# Substitutions in a minibinder against a Veillonella thymidylate kinase-like protein

The binder covers a largely helical surface of the target, a thymidylate kinase-like domain-containing protein from Veillonella. Aromatic and aliphatic side chains mingle there with charged ones, bordered by several loops.

Target sequence: MFIVITGLDGSGTSTIATKLHNLDKGSILLHTPSTEYESREMIDTSVYKTSTMAHYLYYLSSVAYISDYIKKNIDISKINVYCVRYLIDTIVSHRVAGLDVTLDYSTYNLLEPDMTIFINLDEDERQKRITKRGKSTLDKILDDSIKREKFLKEFDSQLRNSYVLDNGKDDIDNQVEYLYKKYILNKEFL

Starting binder, with three helices and 66 residues: MKSYFEDNPDALIALLSEILWGGDGIEEDPEKAEELDRLVEEFEAAARAGDEEGMRRVYREIDALR

Structure prediction before any mutation:
């Protein structure tokens, strides 16, 4: 299976993907943008201010790279692939930036995930993590709430079928083990 | 017009999230999470001021945490 893990920043996407990878012996853990795309400084600073579309197409190329990497090198019928962020993240971020782009795997022959896991973090707990990290002002906390609402709106508009994992309310290790056994190991689709 | 990002706050919000998503997992180390938070604030301030050289400097410091 090809499984994508997504969510807001600070929701625990990489941690949850790592927990799944550790439970799933012989699985592969990837992320987007990939390591090959680490030279993004000029894209994020100079290119973005001139063309949001050019910035989107660069990030879309990183998604296409991972899609082709998986198709060429991994039999996902035998080996599960966990990917921290993918097309949905690129679409949502650039929709927040004002581009009229939509979630579409077919136009560029992108590998469609078998499953997308959306990591939900309780907003009070997320704000505590942000404040604990040295964010101190009420204005910064309010600004972060506005950012959260914009991103959640775009996730809701684009994401059709997802497993919602509630991080920060229950024992996350038991939730991850249940999710793995029922939906990944036994291949029960949502 | 002072800068692109001052006039386009939603584009800055999207950009900050792209940077933070590349930092997924750093937040598990309290020291790195605190440093990342400071660096993201500096990056945002540089972006709003149109300070591209400052943005690139801070971007490289964020990359060093990964």
């Amino acid at each position: 299976m090809f499984i994508v893990i997504t969510g807001l920043d600070g929701s625990g996407t990489s941690t949850i993907a790592t927990k799944l990878h550790n439970l799933d012996k012989g699985s592969i853990l990837l992320h987007t943008p990939s390591t090959e795309y680490e030279s993004r400084e000029m894209i994020d600073t100079s290119v973005y201010k001139t063309s949001t579309m050019a910035h989107y197409l660069y990030y879309l190329s990183s998604v296409a790279y991972i899609s082709d990497y998986i198709k060429k090198n991994i039999d996902i019928s035998k080996i599960n692939v966990y990917c921290v962020r993918y097309l949905i993240d690129t679409i949502v971020s650039h929709r927040v930036a004002g581009l009229d782009v939509t979630l579409d795997y077919s136009t560029y022959n992108l590998l469609e995930p078998d499953m997308t896991i959306f990591i939900n973090l309780d907003e009070d707990e997320r704000q505590k993590r942000i404040t604990k990290r040295g964010k101190s002002t009420l204005d910064k906390i309010l600004d972060d709430s506005i950012k959260r609402e914009k991103f959640l709106k775009e996730f809701d508009s684009q994401l059709r079928n997802s497993y919602v994992l509630d991080n920060g309310k229950d024992d996350i290790d038991n939730q991850v083990e249940y999710l793995y056994k029922k939906y990944i190991l036994n291949k029960e689709f949502l | 017009m002072k800068s692109y990002f001052e006039d386009n706050p939603d584009a800055l919000i999207a950009l900050l999230s792209e940077i933070l998503w590349g930092g997924d997992g750093i937040e598990e180390d309290p020291e790195k999470a605190e440093e990342l938070d400071r660096l993201v604030e500096e990056f945002e301030a540089a972006a709003r001021a149109g300070d591209e050289e400052g943005m690139r400097r801070v971007y490289r410091e964020i990359d060093a945490l990964r």

All structures and effects on binding come from computation and are presumably reasonable guesses, but none has been measured. Each mutant is compared with its parent, the best design up to that point.

## D63E

The complex with the binder bearing D63E is likely tighter than with the parent. In the binder's third helix, Asp63 only grazes target Glu38. The longer glutamate lies near target Glu41, a pairing of like charges that does not explain the gain. Binder Tyr59 gains contact with target Thr45, which may contribute. Glu63 is carried forward.

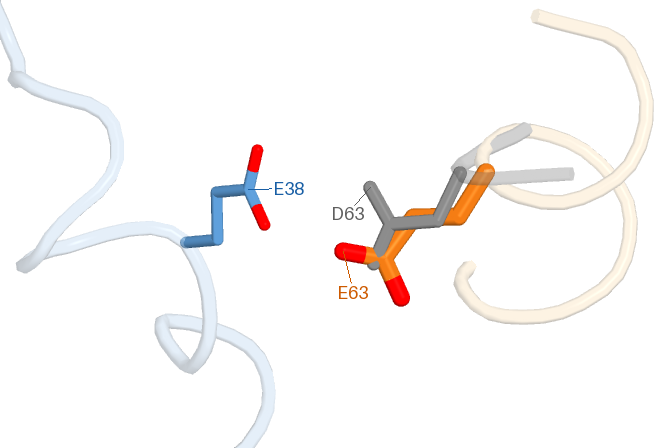
D63E beside target Glu38, with the old side chain gray, the new one orange and target residues blue. The close-ups each come from a single predicted structure, whose polar contacts are dashed; a bond that most other predictions lack is treated as absent in the text.

## A14R

Carrying A14R, the binder is predicted to be severely impaired in binding. Ala14, in the first helix, rests against target Val96 and Ala97, whereas the arginine mutant finds no reliable placement. A long, charged side chain probably cannot fit this close, nonpolar spot. Ala14 stays.

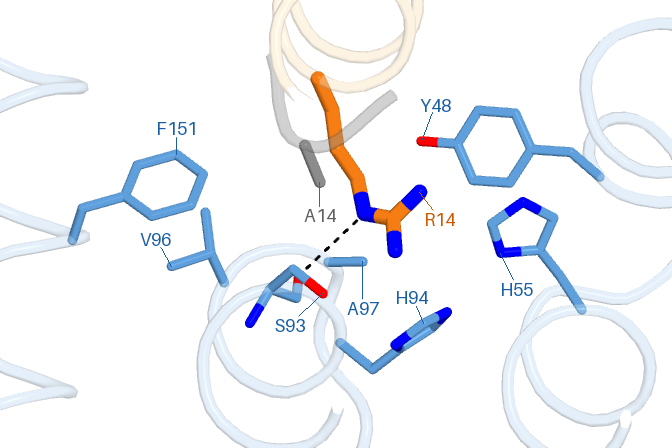
A14R with target Tyr48, His55, Ser93, Val96 and Ala97.

## I13V/W21H/D24T

With I13V/W21H/D24T, predicted binding suffers greatly. In the parent's first helix, Ile13 meets target Lys147 and Lys150, Trp21 lies among target Asp9, Arg85, Asp89, Ser93 and Phe151, and Asp24 hydrogen-bonds to target Thr13. The mutant cannot be placed with confidence. Shrinking the broad tryptophan ring is a plausible cause, but the substitutions cannot be judged separately. None is kept.

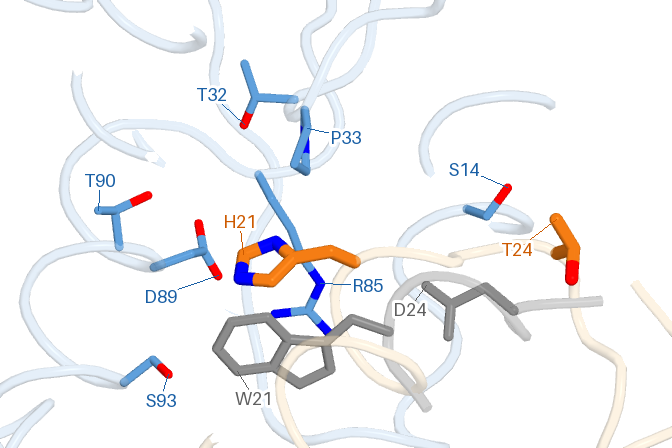
W21H and D24T, laid onto the parent's pose, with target Ser14, Arg85, Asp89 and Ser93.

## F5Y

The binder bearing F5Y likely forms a tighter complex than its parent. Both rings, in the binder's N-terminal loop, lie against target Tyr48 and Lys49, and binder Ala11 now also leans on Tyr48. The added hydroxyl has no evident hydrogen-bond partner on the target, so the benefit may come from a subtly better fit. Tyr5 is retained.

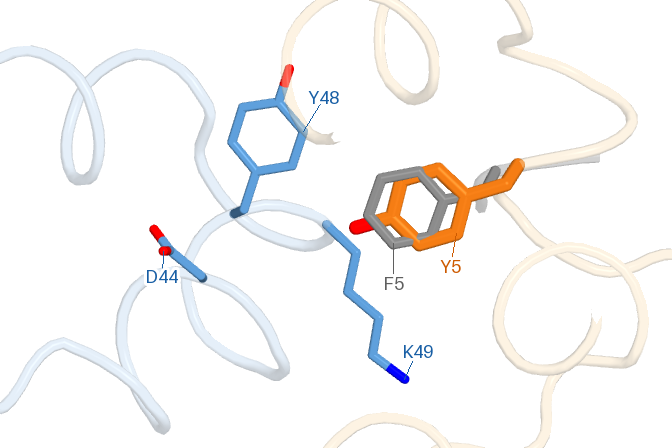
F5Y with target Asp44, Tyr48 and Lys49.

## Y5L

Y5L leaves the binder much weaker in predicted binding. Leucine still reaches target Tyr48 but loses target Lys49. Since phenylalanine and tyrosine both serve better, this site seems to prefer a flat aromatic face to a branched aliphatic group. Tyr5 remains.

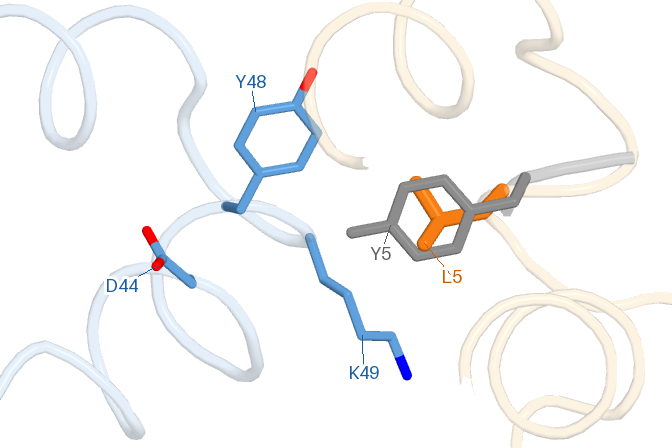
Y5L with target Asp44, Tyr48 and Lys49.

## A33L

With A33L, binding is expected to suffer. Ala33, in the second helix, brushes target Arg133, while leucine finds no lasting partner. Binder Glu52 gains a hydrogen bond to target Ser46, but binder Ile13 and Asp37 lose their packing against target Lys150 and Arg133, respectively. The extra bulk may shift the binder without adding useful contact, and the parent stands.

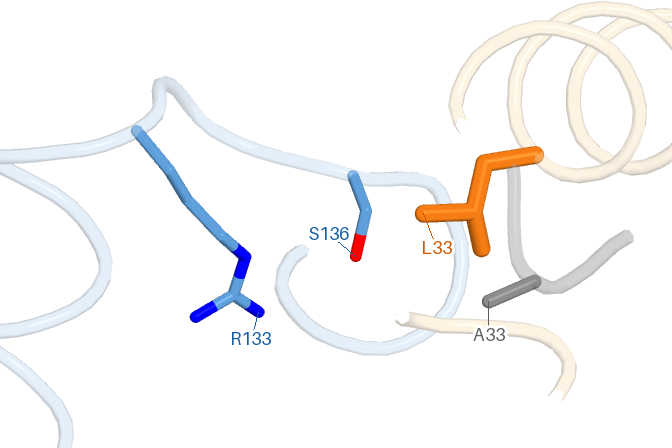
A33L near target Arg133 and Ser136.

## D37A

The complex is likely tighter with D37A than with the parent. Asp37, also in the second helix, lies against target Arg133, whereas alanine contacts target Thr137 and Leu138. Binder Glu34 now touches Thr137 and hydrogen-bonds to it, including its backbone. Trading a carboxylate for a methyl group apparently lets the helix settle against this less polar patch. Ala37 is adopted.

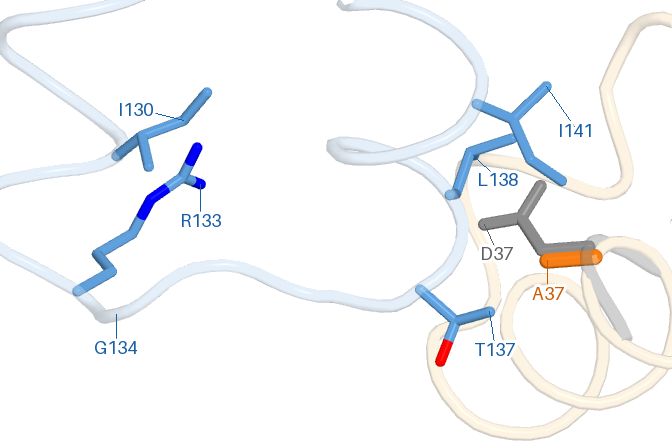
D37A with target Arg133, Thr137, Leu138 and Ile141.

## A14M

Carrying A14M, the binder is predicted to bind far more poorly. Methionine keeps target Ala97 and reaches Tyr48, His55 and Ser93, but gives up Val96. Binder Glu18 loses its packing against target Ser93, and binder Glu34 loses part of its hold on target Thr137. Since uncharged methionine and charged arginine both fare badly, size is the likely problem. Ala14 is kept.

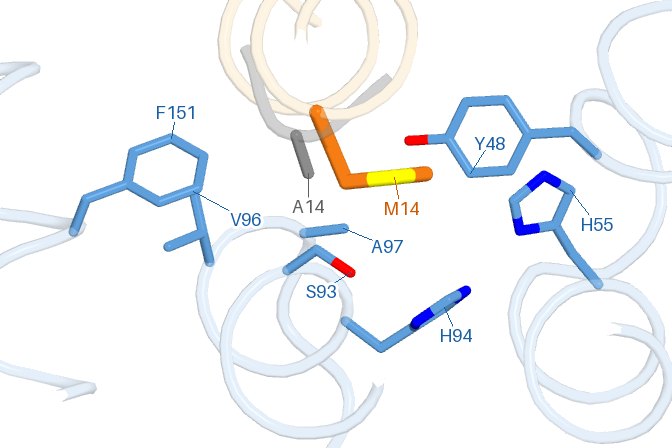
A14M with target Tyr48, His55, Ser93, Val96 and Ala97.

## Y4F/G23H/E27D

With Y4F/G23H/E27D, predicted binding improves. Binder Phe4 lies against target Lys49 just as tyrosine does. In the first helix, neither residue at position 23 holds steady contact, and Asp27 loses the glutamate's glancing approach to target Gly10 and Gly12. Binder Glu34 also loses packing against target Thr137, and binder Arg56 its hydrogen bond to target Ser46. These contacts do not explain the gain, and all three substitutions go forward together.

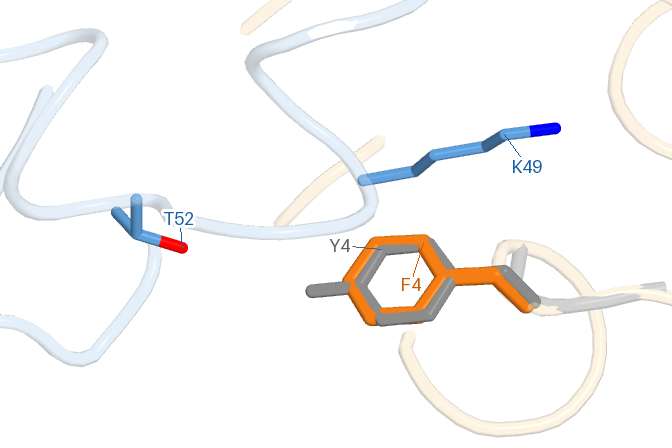
Y4F with target Lys49 and Thr52.

## I26T

The complex bearing I26T is likely no different in strength from the parent's. Ile26, in the first helix, only skims target Leu138, and threonine makes no lasting contact. Binder Trp21 trades a hydrogen bond to target Asp9 for packing, while binder Glu34 and Glu41 lose contacts with target Thr137 and Ile141. Position 26 appears peripheral, and the parent is retained.

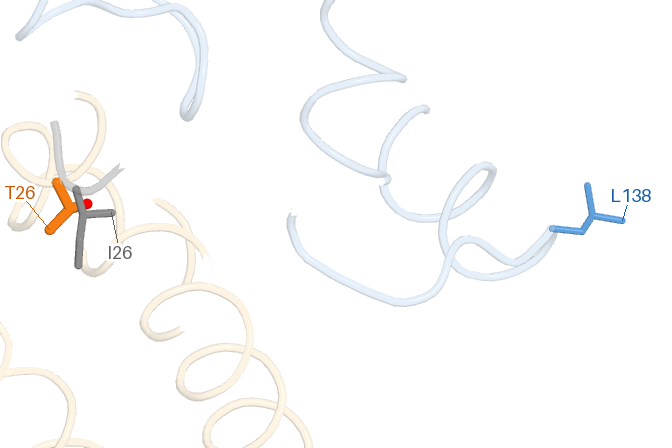
I26T beside target Leu138.

## Y5F/D10G/E18F

Carrying Y5F/D10G/E18F, the binder is expected to be greatly impaired. It adopts a different pose, with its residue 5 moving from target Tyr48 and Lys49 to Ser145. Gly10 cannot form the aspartate's salt bridge with target Lys150. Glu18 contacts target Tyr59 and hydrogen-bonds to Ser93, but Phe18 has no steady partner. Earlier parents accommodate Phe5, so suspicion falls on the other two substitutions without singling out either. The mutant is discarded.

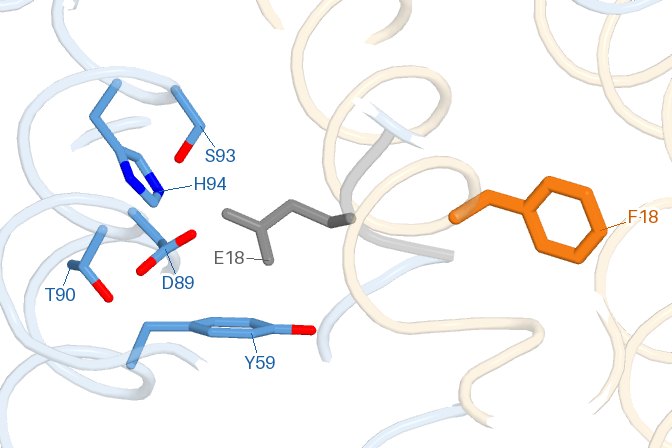
E18F with target Tyr59, Asp89, Ser93 and His94.

## E18I/G25D/D27N

With E18I/G25D/D27N, binding is predicted to improve. Binder Ile18 gives up the hydrogen bond to target Ser93 but nestles against Ser93, Tyr59 and now His55. Binder Asp25, like the glycine, only brushes target Ser14, and binder Asn27 gains a faint contact with target Gly10.

Binder Leu20 now reaches target Leu138, and binder Trp21 adds packing against target Asp9 and Phe155, although the second helix loses contacts with target Thr137 and Ile141. Replacing a partly buried charge with a compact hydrophobic group may help, but Ile18 is not tested alone. All three are kept.

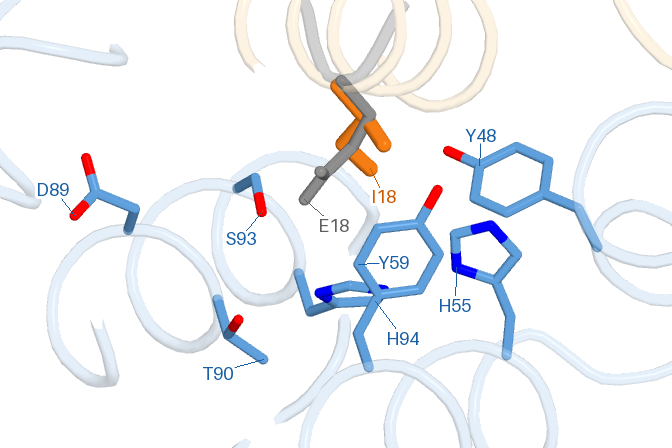
E18I with target His55, Tyr59 and Ser93.

## A11L

The binder bearing A11L likely forms a complex about as tight as the parent's. Leucine, in the first helix, preserves both the backbone hydrogen bond and the packing with target Tyr48, and adds target Ala97. Binder Met55 meanwhile loses target Thr45. There seems to be room here but little to gain, so Ala11 stays.

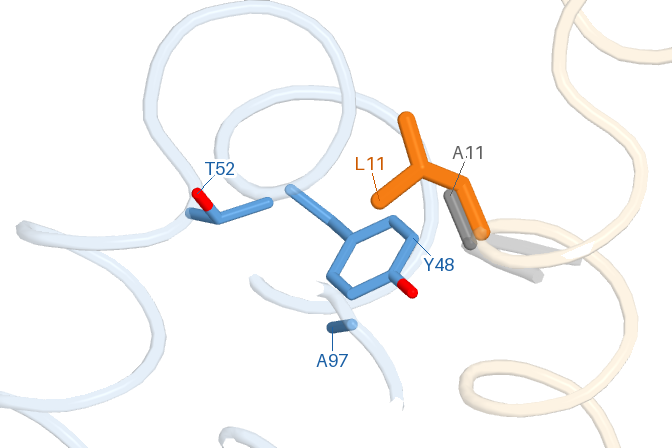
A11L with target Tyr48, Thr52 and Ala97.

## L15G

L15G impairs the binder in predicted binding. Leu15 rests against target Asp44 and Tyr48, while glycine offers only a backbone hydrogen bond to Tyr48. Binder Ile19 takes up contact with Asp44, but binder Leu20 loses target Asp9 and Leu138, and binder Trp21 its hydrogen bond to Asp9. Removing the side chain probably leaves a gap and may loosen the first helix. Leu15 remains.

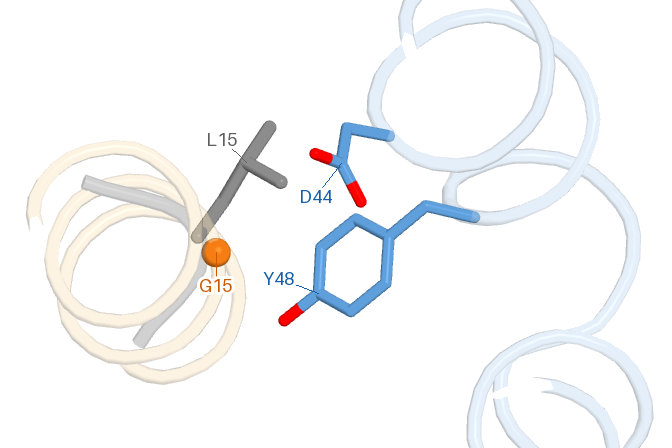
L15G with target Asp44 and Tyr48.

## F4Y/I13A/L15S

With F4Y/I13A/L15S, predicted binding suffers. Binder Tyr4 keeps target Lys49. Binder Ala13 retains target Lys147 but loses Phe151, and binder Ser15 retains target Tyr48 but loses Asp44. Binder Met55 and Tyr59 both lose target Thr45. Reduced hydrophobic bulk along the first helix would agree with the L15G result, although no single substitution can be blamed. The parent stands.

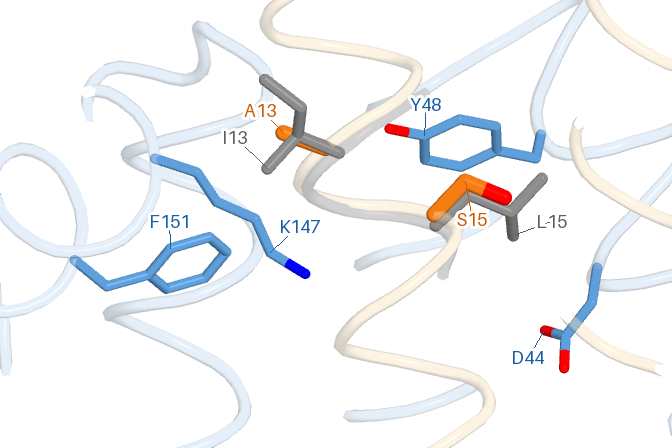
L15S and I13A with target Asp44, Tyr48, Lys147 and Phe151.

## What the target asks of a binder

The best design is the E18I/G25D/D27N mutant, which differs from the start by Y4F/F5Y/E18I/G23H/G25D/E27N/D37A/D63E. Its interface is modelled with confidence, and its predicted binding is far better than the start's.

Final sequence: MKSFYEDNPDALIALLSIILWGHDDINEDPEKAEELARLVEEFEAAARAGDEEGMRRVYREIEALR

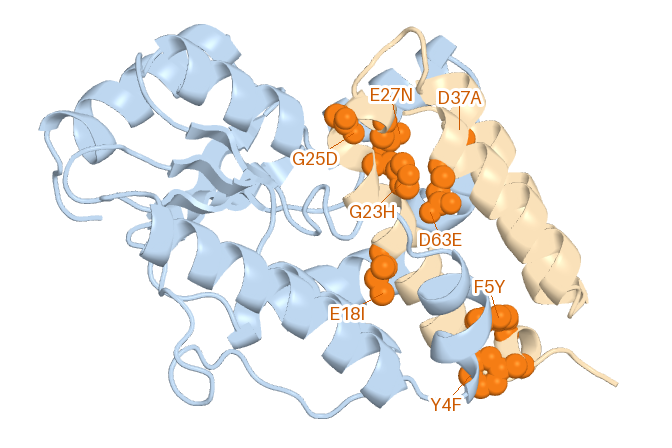
The final complex, with the target pale blue, the binder pale orange and the side chains that differ from the start as orange spheres.

The predictions favor a closely fitted first helix, with small Ala14 against target Val96 and Ala97 and bulkier Leu15 against target Tyr48. The best design also sets Ile13 and Trp21 against target Phe151, and Ile18 against target His55 and Tyr59, though these three are tested only in combinations. Outside that helix, the predictions favor an aromatic residue at binder position 5, preferably tyrosine, alanine at 37 and glutamate at 63.

Polar contacts complete the modelled interface. Binder Asp10, Asp24, Glu52 and Arg60 form salt bridges with target Lys150, Arg85, Lys49 and Glu41, respectively, and binder Glu28 hydrogen-bonds to the target backbone from Thr13 to Thr15. None of these is tested by itself.

Binder positions 11 and 26 tolerate the changes tried. The predictions argue against long side chains at 14, leucine at 5 or 33, and stripping the side chain from 15.